Scientist: The target is the protein with UniProt accession Q9ZU90: MKTELEEEEEEEWRSVHEVLLIVLPYLHSLFELLSMIRVSRSLRDAIRDETALWTKLVIEPPLSSRLTDDILSEFSSKSAGKLKTLILRQCLMVTNKGLRRVVDANPLITKIIVPGCSGLTPEGIMECVESLSKNNHKLETLHINGVNGFTKQHLSALYTYLSSEGTIDLEVCPKCDEVRMIPSCSRESCNQKQRKCRGCWLCIPRCAECAVCLVGSDTESQEAACGNDDVLCLECWLVLPKCRFCNKPYCTNHSSRRHEIAITDAASRPSFECEACYYRAGTNPYEVDYQI

The starting design is a 100-residue minibinder: TDQERINDYMQEANELQDEGNYELAVLMFFLAIFISREHNDKTMVAQIYNRLATLFSQMGNHELAIWWYRWALDVATELGDQETIQDVRDELERIKSQHE

How does it sit?

Colleague: Binder helix 2 lays L24, L27, M28 and L31 along a hydrophobic stretch formed by target V16, V19, L20 and V23. Helix 3 covers target V39, while L64, W67, W68 and W71 of helix 4 surround target F31. Every structure and outcome here comes from computation, with no laboratory measurement behind it.

Scientist: Each variant builds on the best design so far, the template. What do F30M and W71F do?

Colleague: Binder F30 rests on target L27, E32 and M36, and W71 on target F31 and P62. The pair probably underperforms in silico and is dropped. F71 keeps both partners, but M30 loses target L27. That patch may prefer a broad ring to a flexible chain, though neither substitution is isolated.

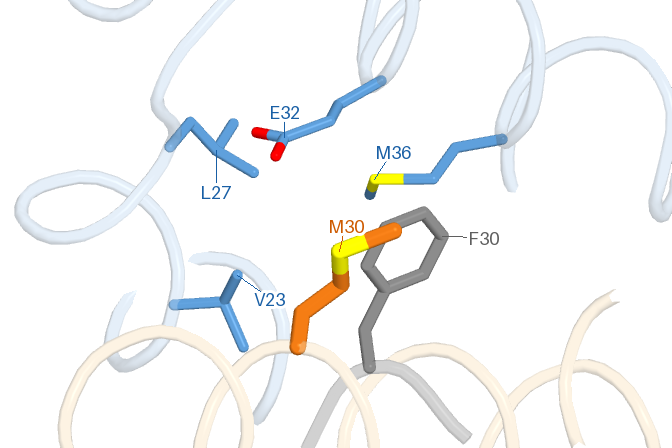
F30M is shown near target V23, L27, E32 and M36, with the old side chain gray, the new one orange and target residues blue. In every panel, a dashed line is a polar contact in that particular model; some don't hold up in repeat predictions, and the text doesn't count them.

Scientist: And W71F with M59L?

Colleague: Binder M59, in helix 3, touches target V39, while W71 meets target F31 and P62. This variant is predicted to bind better and becomes the template. L59 and F71 keep the same partners, so any improvement in fit from these more compact side chains is only an inference.

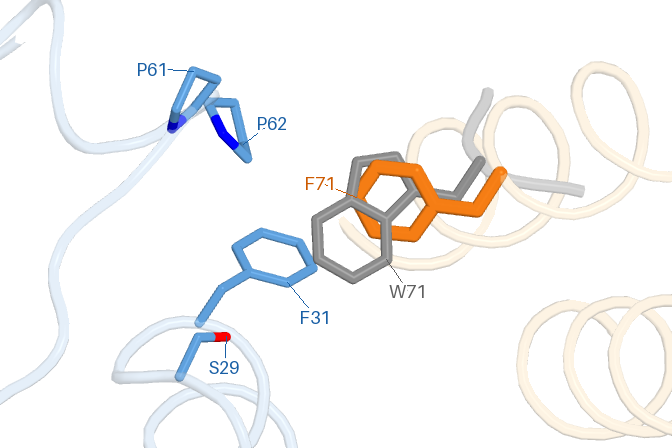
W71F is shown beside target S29, F31, P61 and P62.

Scientist: What about E38R and L59M?

Colleague: Binder E38, in helix 2, has no lasting target contact, and L59 sits on target V39. The variant scores about level, so the template stays. R38 finds no partner either, and M59 still covers the valine, which seems to accept either nonpolar residue.

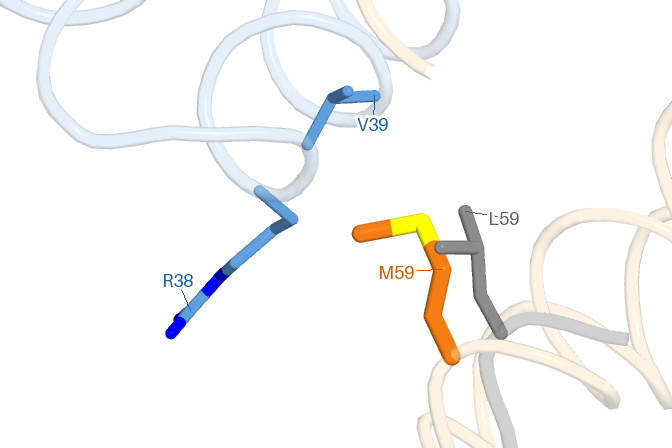
L59M is shown next to target R38 and V39.

Scientist: How about L64F with K96E?

Colleague: Binder L64 lies against target F31, S35 and R38, whereas K96, in helix 5, has no steady partner. Predicted binding hardly changes, and neither is kept. The larger F64 also reaches target L34, and the pose shifts. Binder E12 pairs with target R14, but binder E19 approaches the like-charged target E11, so gains and costs may cancel.

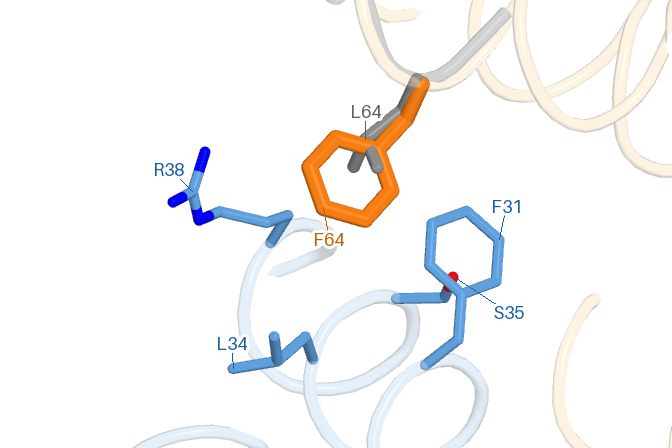
L64F is shown among target F31, L34, S35 and R38, with the old binder overlaid on the new pose.

Scientist: What happens with L59M and F71M?

Colleague: Binder L59 covers target V39, and F71 spans target F31 and P62. The result is a computed tie, leaving the template alone. M71 holds only target F31, while binder W67 picks up target R66 and binder E23 reaches target L43, perhaps compensating.

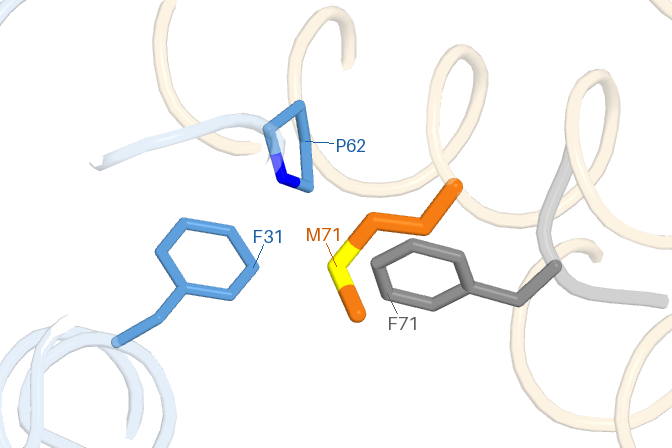
F71M is shown with target F31 and P62.

Scientist: And L59M with F71Y?

Colleague: The old residues again touch target V39, F31 and P62. This variant scores slightly below the template and is set aside. Y71 keeps the ring's contacts and adds a hydrogen bond to the backbone of target P61. Since L59M also appears in the ties, tyrosine is the likelier cause; its new bond may not repay stripping water from the hydroxyl.

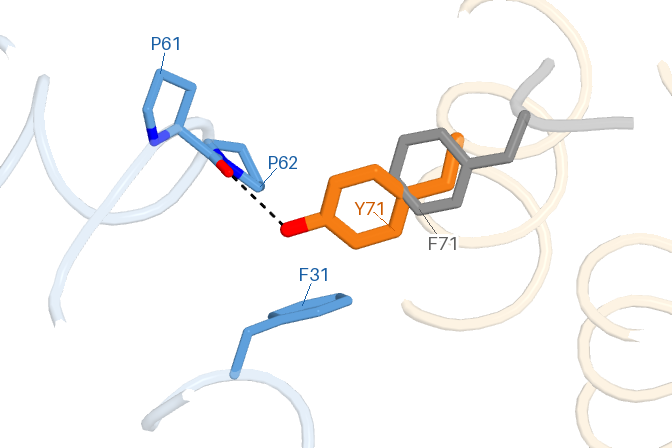
F71Y is shown against target F31, P61 and P62.

Scientist: What of L24M, N61E and L64F together?

Colleague: Binder L24 touches target V16 and V19, loop residue N61 grazes target R38, and L64 meets target F31, S35 and R38. The trio is expected to enhance affinity and becomes the template. M24 keeps both valines, E61 forms a salt bridge with target R38, and F64 adds target L34. Charge pairing and fuller packing plausibly help, but no single substitution can take the credit.

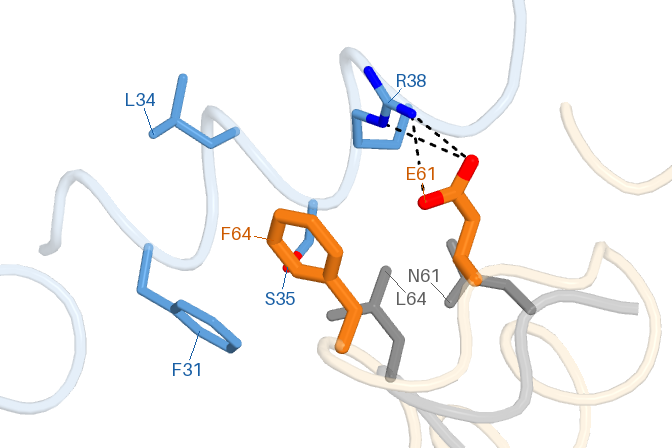
L64F and N61E are shown around target F31, L34, S35 and R38.

Scientist: Suppose M24L, L59M and E61N restore those starting residues?

Colleague: Binder M24 contacts target V16 and V19, L59 target V39, and E61 target R38. The variant scores much the same, and the template holds. L24 retains only target V19, and N61 gives up the salt bridge, which therefore looks dispensable. That points toward the retained F64, although it brings no gain alongside K96E.

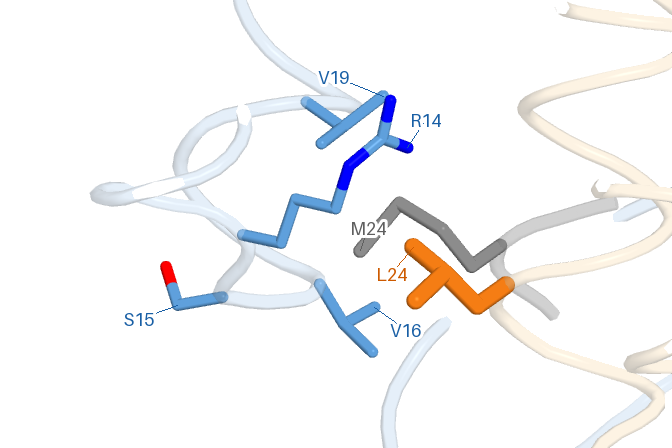
M24L is shown near target R14, S15, V16 and V19.

Scientist: What do W67Y and F71L do?

Colleague: Both old rings lean on target F31 and P62. Expected affinity is about unchanged, so the pair is not adopted. The smaller replacements keep those partners, and Y67 hydrogen-bonds to target R66. Binder R5 gains target T3 and L5, but binder R89 loses its salt bridge to target E260 and binder M28 leaves target V19, possibly an even trade.

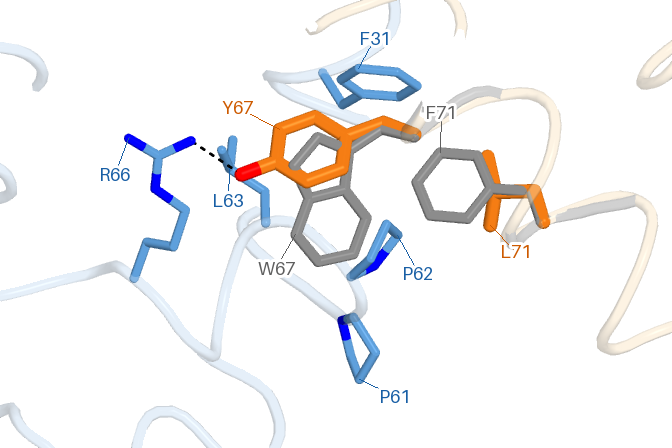
W67Y and F71L are shown by target F31, P62 and R66, with the old binder overlaid on the new pose.

Scientist: And W67Y with I33L?

Colleague: Binder W67 touches target F31 and P62; I33, in helix 2, has no regular partner. They tie with the template in silico and are not kept. Y67 again bonds to target R66, while L33 merely brushes target E32. That hydrogen bond seems worth little here, perhaps because water competes for it.

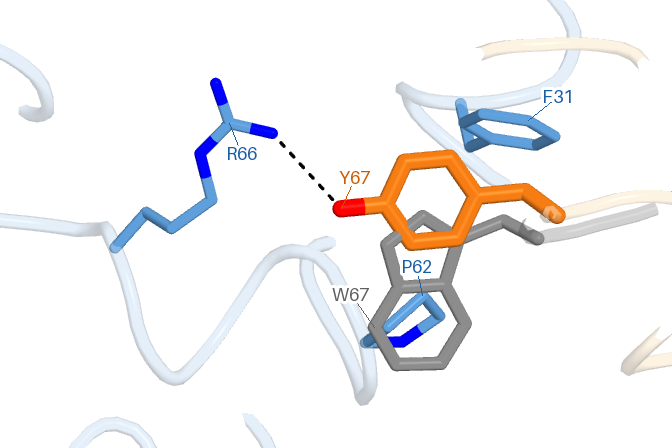
W67Y is shown beside target F31, P62 and R66.

Scientist: What about the charge reversals R5E and E83K?

Colleague: Neither binder R5, in helix 1, nor E83, in helix 5, consistently touches the target. Modelled binding stays level, and the template stands. The replacements find no partners either, which probably explains the indifference.

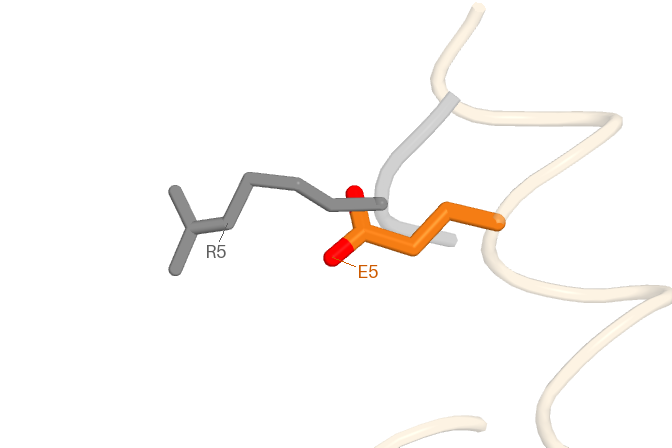
R5E is shown with no target residue near enough to draw.

Scientist: And Q86V alone?

Colleague: Binder Q86, in helix 5, just skims target I263. The variant scores on a par and is left behind. V86 makes no stable contact, suggesting that the glutamine's light touch contributes little.

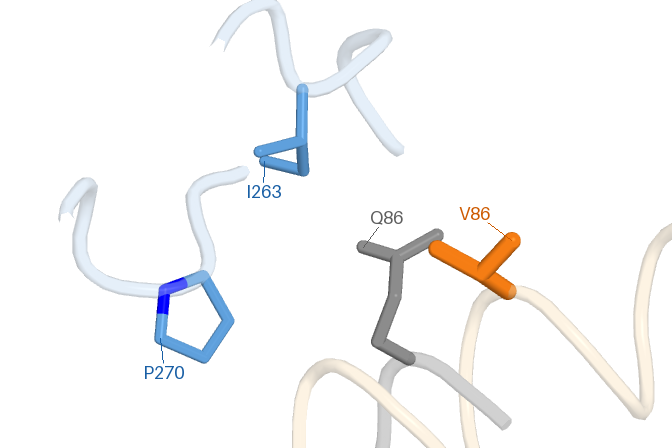
Q86V is shown near target I263 and P270.

Scientist: How do W67Y, R70Q and F71L fare?

Colleague: Binder W67 and F71 share target F31 and P62, while R70, also in helix 4, has no steady contact. This variant slightly outperforms the template in silico and replaces it. Y67 and L71 preserve those contacts, and Y67 both lies against and hydrogen-bonds to target R66. Only R70Q separates this from the earlier tied pair, yet Q70 has no partner. Removing a positive charge might ease the approach of target R66, but that is conjecture.

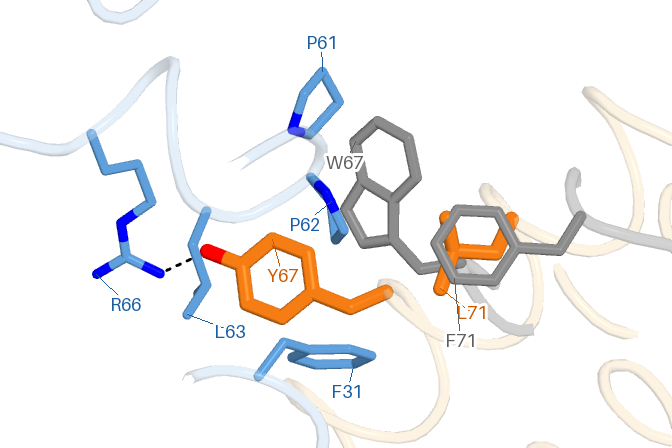
W67Y and F71L are shown among target F31, P61, P62, L63 and R66.

Scientist: What about E61D and Q82H?

Colleague: Binder E61 rests on and pairs with target R38, and Q82, in helix 5, touches target P270. Predicted affinity is similar, so neither carries forward. The shorter D61 keeps the salt bridge without the packing, and H82 adds target R269. Binder E63 also pairs with target R38, but binder Y67 loses its packing against target R66, so the changes may balance.

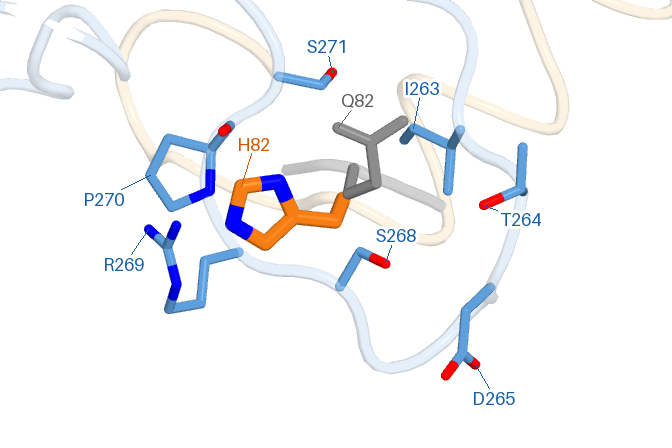
Q82H is shown with nearby target residues, including R269 and P270.

Scientist: And E78S?

Colleague: Binder E78, in helix 4, touches target T252. The variant is neutral in silico, and the template remains. S78 reaches the same threonine, so neither length nor charge appears essential there.

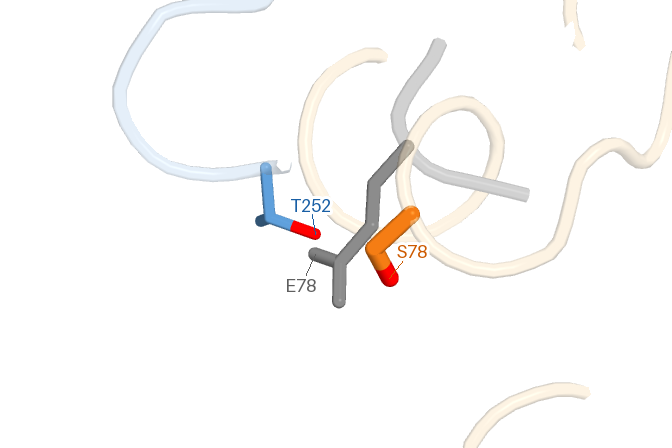
E78S is shown beside target T252.

Scientist: Which design comes out best overall?

Colleague: The one carrying L24M, M59L, N61E, L64F, W67Y, R70Q and W71L relative to the start. It scores far above the starting design, with a confidently predicted interface.

Its sequence is: TDQERINDYMQEANELQDEGNYEMAVLMFFLAIFISREHNDKTMVAQIYNRLATLFSQLGEHEFAIYWYQLALDVATELGDQETIQDVRDELERIKSQHE

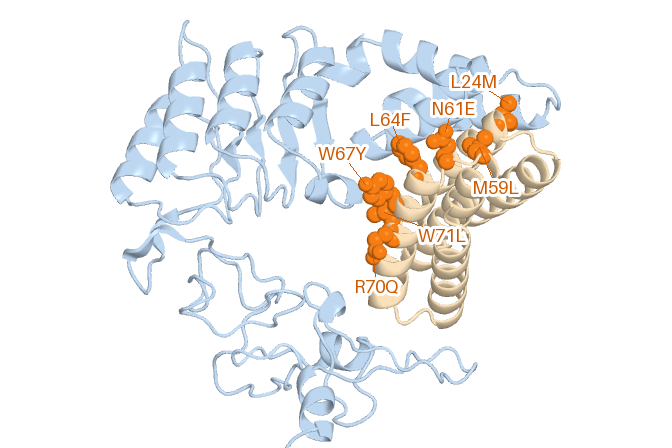
The final complex is shown with the target pale blue, the binder pale orange and side chains differing from the start as orange spheres.

Scientist: So what does this target want from a binder?

Colleague: The predictions favor a broad hydrophobic face with polar edges. In helix 2, binder M24, L27, M28, L31 and F34 cover the target stretch from V16 to L27, with F30 against target M36. Binder V26, F56 and leucine or methionine at 59 enclose target V39. Around target F31, the favored binder set is F64, Y67, W68 and a moderately sized nonpolar residue at 71, with neutral Q70 alongside.

Binder E23, Y67 and W68 hydrogen-bond to target S40, R66 and S35, respectively. Binder R37, E61, E63 and R89 pair with target E32, R38, R66 and E260. Many of these positions are never varied, so their roles rest on modelled contacts alone.

The predictions lean against tyrosine at binder position 71 and, tentatively, methionine at 30. They give little reward for reversing charges away from the interface, and an extra hydrogen bond or salt bridge does not reliably raise expected affinity.